Changing a minibinder against a gamma-glutamylcyclotransferase family protein

The target is a gamma-glutamylcyclotransferase family protein from Cytophagales.

Target sequence: MSEYLFTYGTLMKGFDNPFARILQDASEYAGDGHFPGLLYLVSWYPGAVYLEQNPSKVYGEIYKLSEQKELLKQLDEYEDVFEDEKESLYLRKVVPVTRTDGKIIHCWAYLYNQQVHDLPVIPEGDFKKISL

Starting binder sequence: MIAETLKGVIDYLFDVGNEVVVLRVRKERKEEMLKLLREVLDEYVVVATDDPDNPKFVSVRIVKKSDLQ

Here is the predicted structure of the unmutated complex.
Amino acid sequence: MSEYLFTYGTLMKGFDNPFARILQDASEYAGDGHFPGLLYLVSWYPGAVYLEQNPSKVYGEIYKLSEQKELLKQLDEYEDVFEDEKESLYLRKVVPVTRTDGKIIHCWAYLYNQQVHDLPVIPEGDFKKISL
Amino acid sequence: MIAETLKGVIDYLFDVGNEVVVLRVRKERKEEMLKLLREVLDEYVVVATDDPDNPKFVSVRIVKKSDLQ
Repeated sequence: MSEYLFTYGTLMKGFDNPFARILQDASEYAGDGHFPGLLYLVSWYPGAVYLEQNPSKVYGEIYKLSEQKELLKQLDEYEDVFEDEKESLYLRKVVPVTRTDGKIIHCWAYLYNQQVHDLPVIPEGDFKKISL
Repeated sequence: MIAETLKGVIDYLFDVGNEVVVLRVRKERKEEMLKLLREVLDEYVVVATDDPDNPKFVSVRIVKKSDLQ
């Protein structure tokens, strides 16, 4: 059970939405990081897949959670995480995240759980960078 | 994310070599989102069809108008 969340999309600092504000109010920024995988553009929001041996990386922000149980319950609603995994838009999994100082932190991450075959790949793996 | 920011991301994706960009949009937001996208994506054709993988979504296909000549 991790105390950390890694976010790579619309929950990051600088995005104006209620759930990003909820995250900011219930957590402390703990640095930038990445995990091996691919980042896709789904709509106005991205979706990432974790691929342990993939040379591409997904970049994002790490947060240490203060009210983990209640916060993750709210974020699961935002991310359409259901008991039935097949119906879930995202799945919340623990992944090893490499922070910019090289430290490995095991973080919760919302991984995209629908077909990606026709979605465009974001080549840099960095949603903040391309969304300005 | 505002529509102008999304346009910037879509422009970038075409600049790096995509010939089509497909987005996945919930059906209940289809008409609202098409209207907004068409306002900011004036150099593109934007067409929505039912998503073949999930009946709750539409696939929004985006292509450059210049590619249709």

All structures and outcomes here are computed predictions, and none has been tested by experiment.

Variant 1. Could p.Val9Lys, p.Leu23Val and p.Asp53Asn give the binder a tighter hold on the target? Result: No, a looser hold is predicted, so the starting design remains the running best. In the binder's first helix, Lys9 brings a charge against the target's nonpolar Leu41, Phe127 and Ile130. In its first strand, the shorter Val23 no longer reaches target Leu41. Either could be costly, while binder residue 53 keeps its contact with target Gln115.

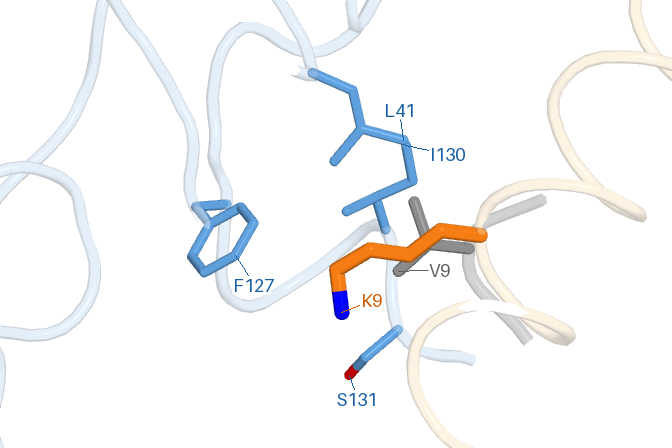
The p.Val9Lys change, with the old side chain gray, the new one orange, and target Leu41, Phe127, Ile130 and Ser131 blue. In every panel, a dashed line is a polar contact in that particular model; the discussion ignores those that don't recur across predictions.

Variant 2. Would the variant with p.Thr5Glu, p.Val22Asn and p.Leu23Glu outcompete the running best for the target? Result: No, it is predicted to lose by a wide margin. No reliable bound arrangement emerges. Binder Leu23 normally rests against target Leu41, Val42 and Ser43, where a carboxylate might shed water without finding a partner, although the other changes may also contribute.

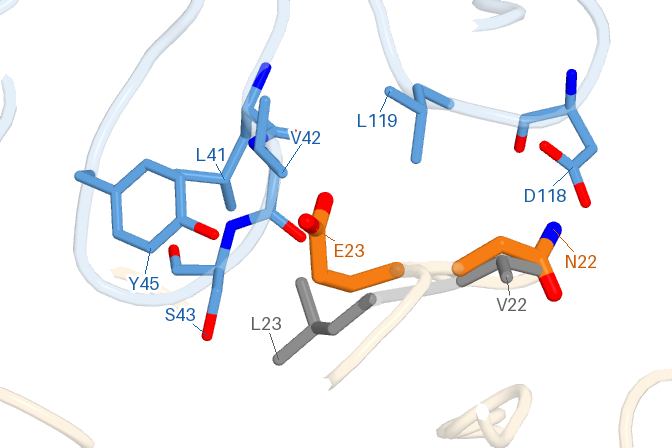
The p.Leu23Glu and p.Val22Asn changes, overlaid on the earlier pose, with target Leu41, Val42, Ser43 and Asp118.

Variant 3. How does the variant with p.Val9Ala and p.Asp53Lys fare compared with the running best? Result: It fares far worse in the prediction. Binder Val9 had touched target Leu41 and Ile130, and binder Asp53, in a loop, had touched target Gln115. The new complex is too uncertain to show whether the smaller side chain or the reversed charge matters more.

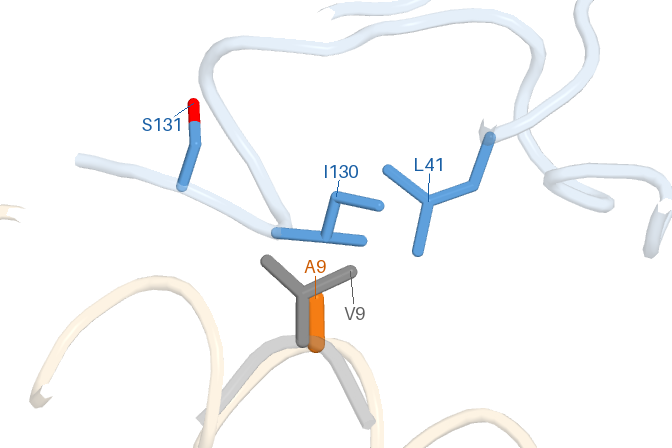
The p.Val9Ala change with target Leu41, Ile130 and Ser131.

Variant 4. Do p.Leu13Ala, p.Val22Leu and p.Asn54Glu favor binding or disfavor it? Result: They are predicted to disfavor it strongly, and the binder cannot be placed with confidence. Alanine probably cannot fill the space that binder Leu13, in the first helix, occupies against target Leu41 and Pro120. The hydrogen bond from binder Asn54 to target Gln114 is also at risk.

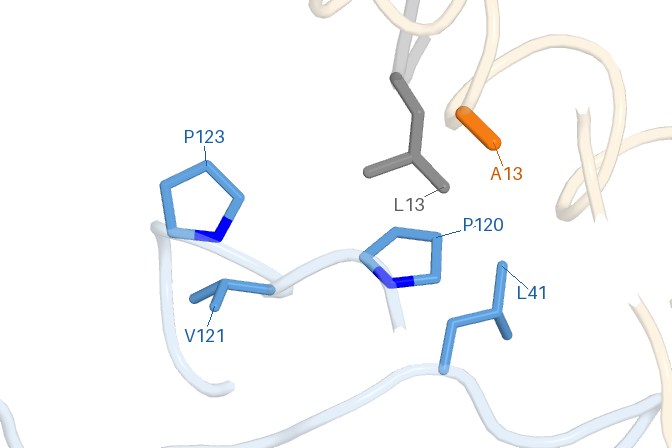
The p.Leu13Ala change with target Leu41, Pro120, Val121 and Pro123.

Variant 5. With p.Met1Tyr and p.Thr5Leu, is binding tightened or loosened? Result: Loosened, by the look of the prediction. Binder Leu5 stays against target Ser131 and adds Phe15. However, binder Tyr1 finds no lasting contact, whereas Met1 lay against target Trp44 and Phe127. The loss of that aromatic packing may outweigh the gain.

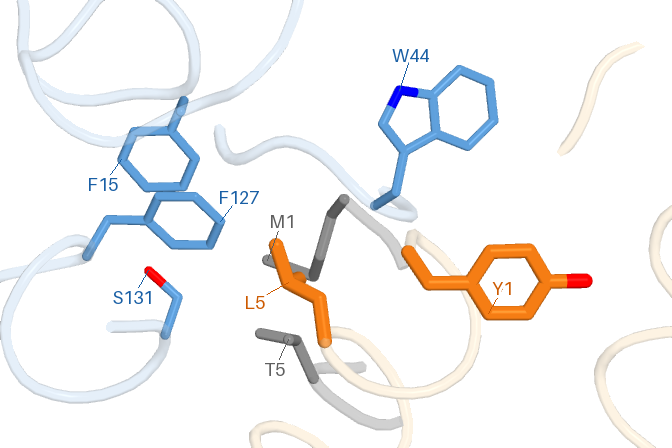
The p.Thr5Leu and p.Met1Tyr changes with target Phe15, Trp44, Phe127 and Ser131.

Variant 6. Could p.Val22Leu, p.Arg26His and p.Arg29Asp give the binder a tighter hold? Result: No, the modelled hold is much looser. Binder Leu22 meets target Asp118, but neither replacement for arginine engages the target. The salt bridge from binder Arg26 to target Asp80 disappears, as does the packing of binder Arg29, in the second helix, on target Trp44. Arginine's reach and charge are probably missed.

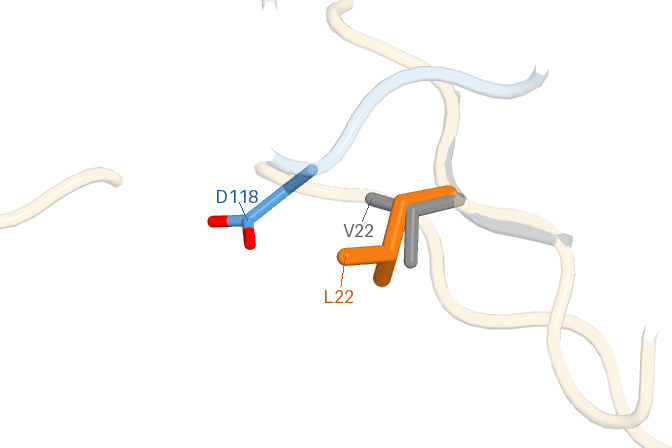
The p.Val22Leu change with target Asp118.

Variant 7. Would the variant with p.Ile2Arg, p.Gly8Asn and p.Val22Pro outcompete the running best? Result: Yes, by a large predicted margin, and all three changes are carried forward. Where binder Gly8 made no lasting contact, Asn8 lies against target Ser131 and hydrogen bonds to its backbone. Binder Pro22 settles on target Pro120, which valine only grazed, and its ring may stiffen the strand. Binder residue 2 has no steady partner before or after, so the other two are likelier contributors, though neither is tested alone.

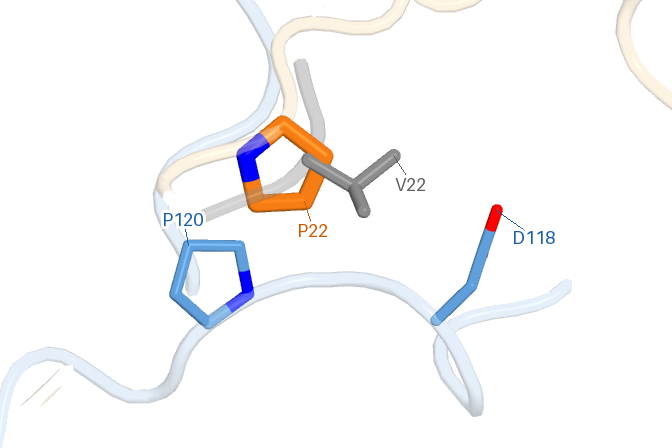
The p.Val22Pro change with target Asp118 and Pro120.

Variant 8. How does the variant with p.Thr5Ser and p.Asn8Glu fare against the target, compared with the new running best? Result: It is predicted to fare far worse. Binder Ser5 gains a hydrogen bond to the backbone of target Ser131, but Glu8 loses both the bond and the packing that Asn8 had there. Unlike an amide, a carboxylate cannot donate a hydrogen bond, which may explain the loss.

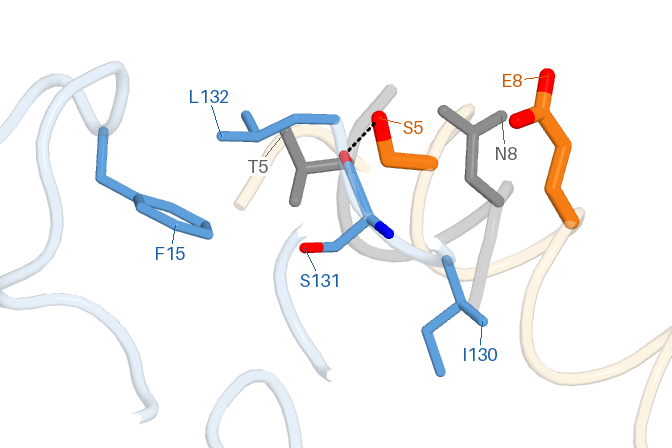
The p.Thr5Ser and p.Asn8Glu changes with target Phe15, Ile130, Ser131 and Leu132.

Variant 9. Do p.Arg2Ile and p.Asn8Glu favor binding or disfavor it? Result: They strongly disfavor predicted binding, leaving no trustworthy complex. The first change merely restores the starting residue at a position without steady contact. Suspicion therefore falls again on removing binder Asn8 and its bond to target Ser131.

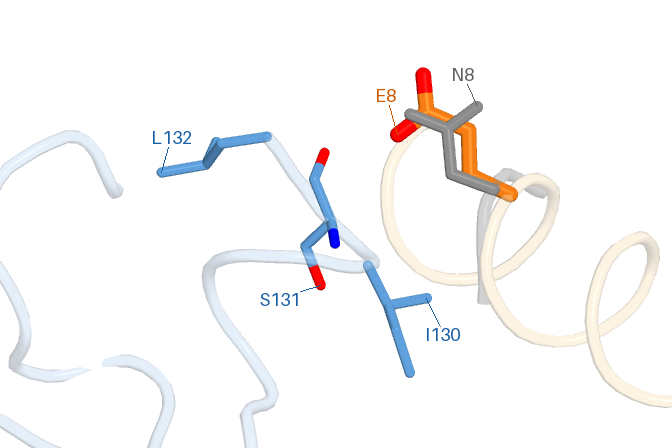
The p.Asn8Glu change with target Ile130, Ser131 and Leu132.

Variant 10. With p.Pro22Val and p.Arg24Trp, is binding tightened or loosened? Result: Greatly loosened, as modelled, with the binder's placement unresolved. In the running best, binder Arg24 pairs backbone to backbone with target Val42, hydrogen bonds to target Ser43, Tyr112 and Gln115, and forms a salt bridge with target Asp118. A bulky, neutral indole probably cannot sustain this network, and the proline's packing is given up too.

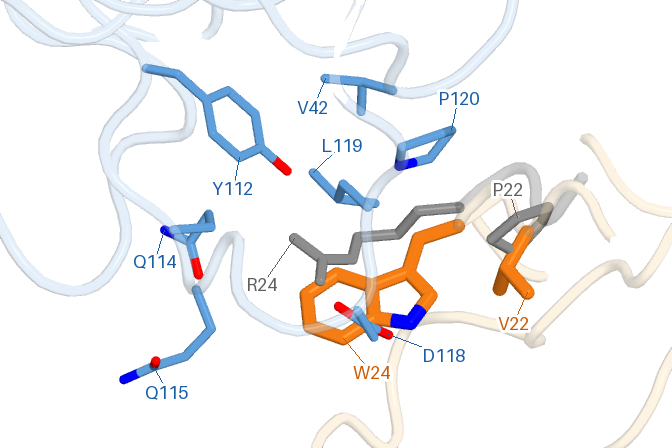
The p.Arg24Trp and p.Pro22Val changes, overlaid on the earlier pose, with target Val42, Tyr112, Asp118 and Pro120.

Variant 11. Could p.Tyr12Met, p.Val21Tyr and p.Arg24Glu give the binder a tighter hold? Result: No, a far looser hold is expected. With no dependable structure, the old contacts are the only guide. Binder Glu24 could repel target Asp118, and Met12 lacks the ring and hydroxyl with which tyrosine engaged target Pro123, Glu124 and Ile130. Binder Val21 had only brushed target Leu41.

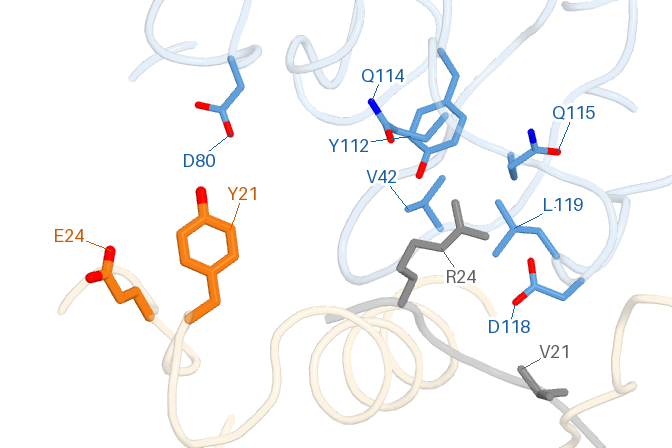
The p.Arg24Glu and p.Val21Tyr changes, overlaid on the earlier pose, with target Val42, Tyr112, Gln115 and Asp118.

Variant 12. Would the variant with p.Tyr12Phe and p.Leu13Lys outcompete the running best? Result: No, it is predicted to lose heavily, and no convincing complex forms. Binder Lys13 would put a charge among target Leu41, Pro120 and Ile122, a nonpolar patch that seems suited to leucine. Binder Phe12 also lacks a hydroxyl to bond to target Glu124, and the two effects cannot be separated.

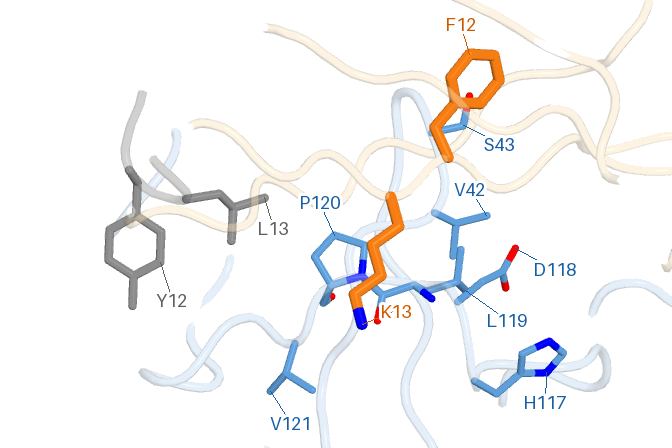
The p.Tyr12Phe and p.Leu13Lys changes, overlaid on the earlier pose, with target Asp118, Leu119, Pro120 and Val121.

Variant 13. How does the variant with p.Leu6Ala and p.Arg24Tyr compare with the running best? Result: Its computed binding is far worse, and its position on the target is uncertain. Tyrosine cannot replace the salt bridge from binder Arg24 to target Asp118, which fits the other replacements there. Binder Leu6 only skimmed target Ser43, though shortening it might disturb the binder's own fold.

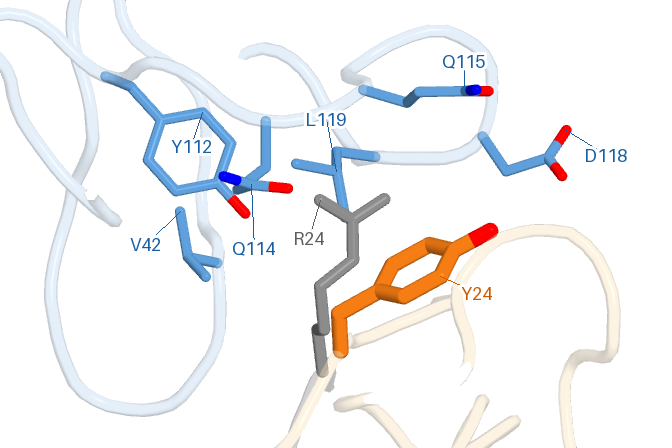
The p.Arg24Tyr change with target Val42, Tyr112, Gln115 and Asp118.

Variant 14. Do p.Met1Gln, p.Thr5Ile and p.Val20Glu favor binding or disfavor it? Result: Neither, the prediction suggests, so the running best stands. Binder Gln1 hydrogen bonds to the backbone of target Gly14 and Asp16, binder Ile5 trades target Ser131 for Phe15, and binder residue 20 stays clear of the interface. Binder Arg24 loses its backbone bond to target Ser43, so gains and losses may cancel.

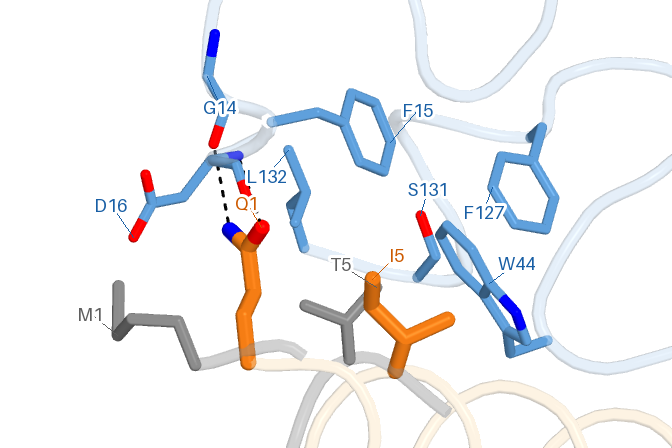
The p.Met1Gln and p.Thr5Ile changes with target Gly14, Phe15, Asp16 and Ser131.

Variant 15. With p.Pro22His and p.Arg29Ile, is binding tightened or loosened? Result: Much loosened, according to the prediction. Binder His22 only grazes target Pro120, and binder Ile29 fails to keep arginine's contact with target Trp44. Further away, binder Asn8 lets go of target Ser131, suggesting that the binder sits differently as a whole.

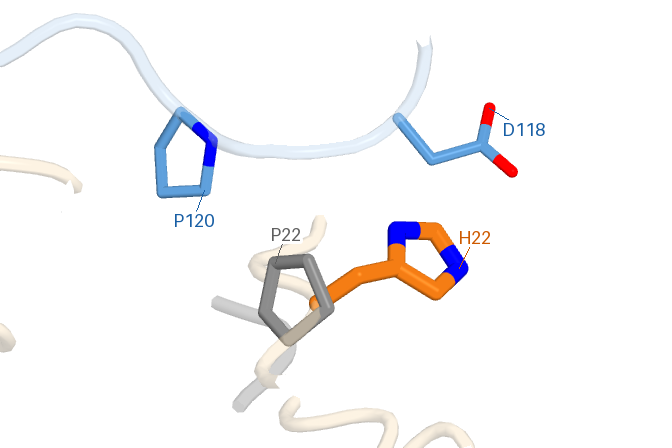
The p.Pro22His change with target Asp118 and Pro120.

Variant 16. Could p.Thr5Ile and p.Val9Ser give the binder a tighter hold? Result: Yes, a tighter hold is predicted, and both changes join the running best. Binder Ile5 keeps threonine's contact with target Ser131 and adds Phe15, Trp44 and Phe127, whose aromatic rings suit a nonpolar side chain. Binder Ser9 retains target Leu41 and Ile130 but gives up Phe127 and Ser131. Since Ile5 came with no net gain in variant 14, the smaller serine may be making room for it.

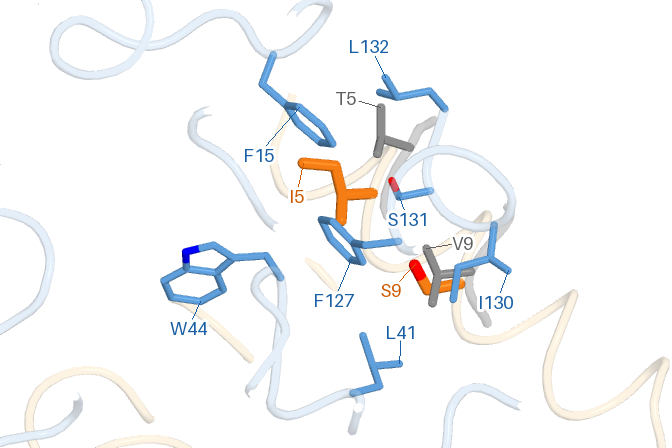
The p.Val9Ser and p.Thr5Ile changes with target Phe15, Leu41, Trp44, Phe127 and Ile130.

Variant 17. Would the variant with p.Met1Gln and p.Asp11Leu outcompete this running best? Result: No, it is expected to fall far behind. Binder Gln1 again bonds to target Gly14 and Asp16, but binder Ile5, Leu23 and Arg24 lose contact with target Ser131, Pro120 and Leu119, respectively. Binder residue 11 has no steady partner in either form, so the contacts do not readily explain so large a drop.

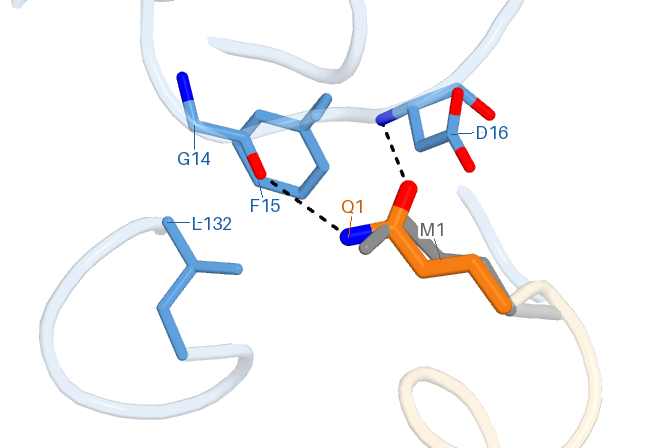
The p.Met1Gln change with target Gly14, Phe15, Asp16 and Leu132.

Variant 18. How does the variant with p.Met1Gln and p.Ser59Arg fare compared with the running best? Result: It fares about equally in the prediction, and neither change is kept. Binder Gln1 bonds to the same target backbone, and Arg59, in the binder's third strand, gains a salt bridge to target Asp118 where serine had no partner. These polar contacts may only repay the cost of displacing water.

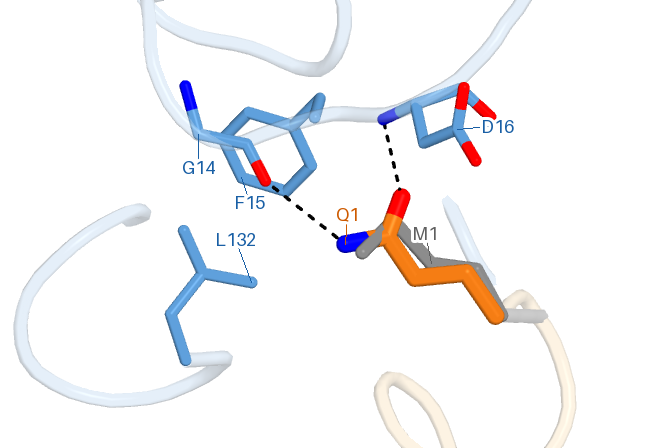
The p.Met1Gln change beside target Gly14, Phe15, Asp16 and Leu132.

Variant 19. Do p.Met1Gln, p.Glu4Arg and p.Ser59Arg favor binding or disfavor it? Result: They are predicted to disfavor it strongly. Only p.Glu4Arg separates this design from variant 18, which implicates that charge reversal. Binder residue 4 scarcely meets target Ser131 in either form, so the effect is probably indirect: binder Gln1 disengages, and binder Ile5 and Leu23 lose target Ser131 and Pro120, respectively.

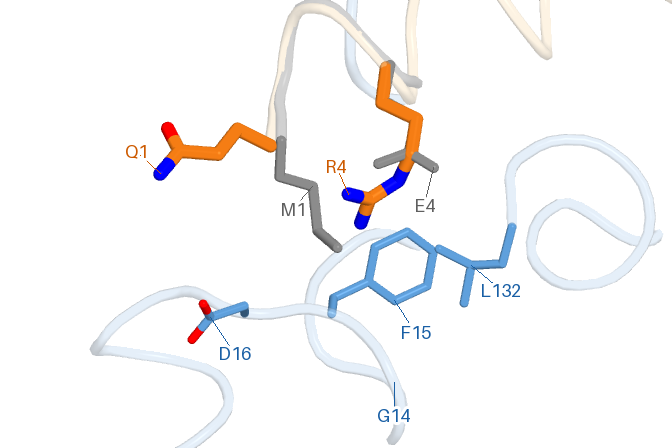
The p.Met1Gln and p.Glu4Arg changes with target Gly14, Phe15, Asp16 and Leu132.

The overall best is variant 16, which carries p.Ile2Arg, p.Thr5Ile, p.Gly8Asn, p.Val9Ser and p.Val22Pro. It is predicted to bind far better than the starting design, with a confidently modelled interface.

Final binder sequence: MRAEILKNSIDYLFDVGNEVVPLRVRKERKEEMLKLLREVLDEYVVVATDDPDNPKFVSVRIVKKSDLQ

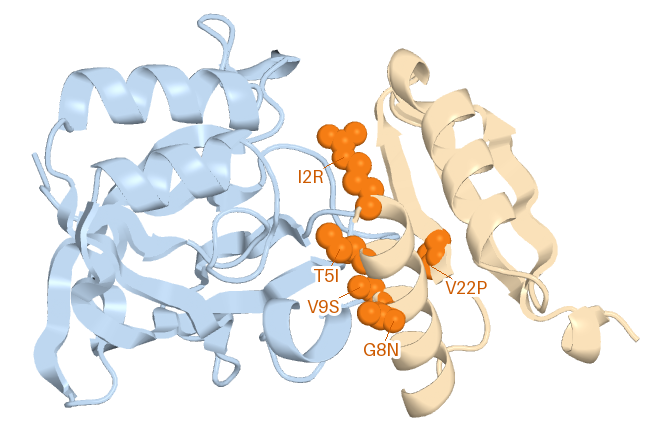
The whole final complex, with the target pale blue, the binder pale orange and side chains that differ from the start as orange spheres.

The predictions favor a binder whose first helix covers the target's nonpolar surface and adds a few well-placed hydrogen bonds. Binder Ile5, paired with a small Ser9, fits against target Phe15, Trp44 and Phe127, while binder Leu13 covers target Leu41 and Pro120. The amide of binder Asn8 reaches the backbone of target Ser131, and binder Tyr12 offers a ring to target Pro123 and Ile130 and a hydrogen bond to Glu124.

Along the binder's first strand, they favor a rigid Pro22 against target Pro120, a nonpolar Leu23 against target Leu41 and Val42, and Arg24 beside target Val42, Gln115 and Leu119. Long, positive side chains also appear to suit binder positions 26 and 29, facing target Asp80 and Trp44.

They disfavor designs with charges at binder positions 9, 13 or 23, alanine at 9 or 13, glutamate at 8, arginine at 4, or replacements for arginine at 24, 26 or 29. Most of these preferences are inferred from changes made together. Extra polar contacts from binder positions 1 and 59 bring no predicted gain.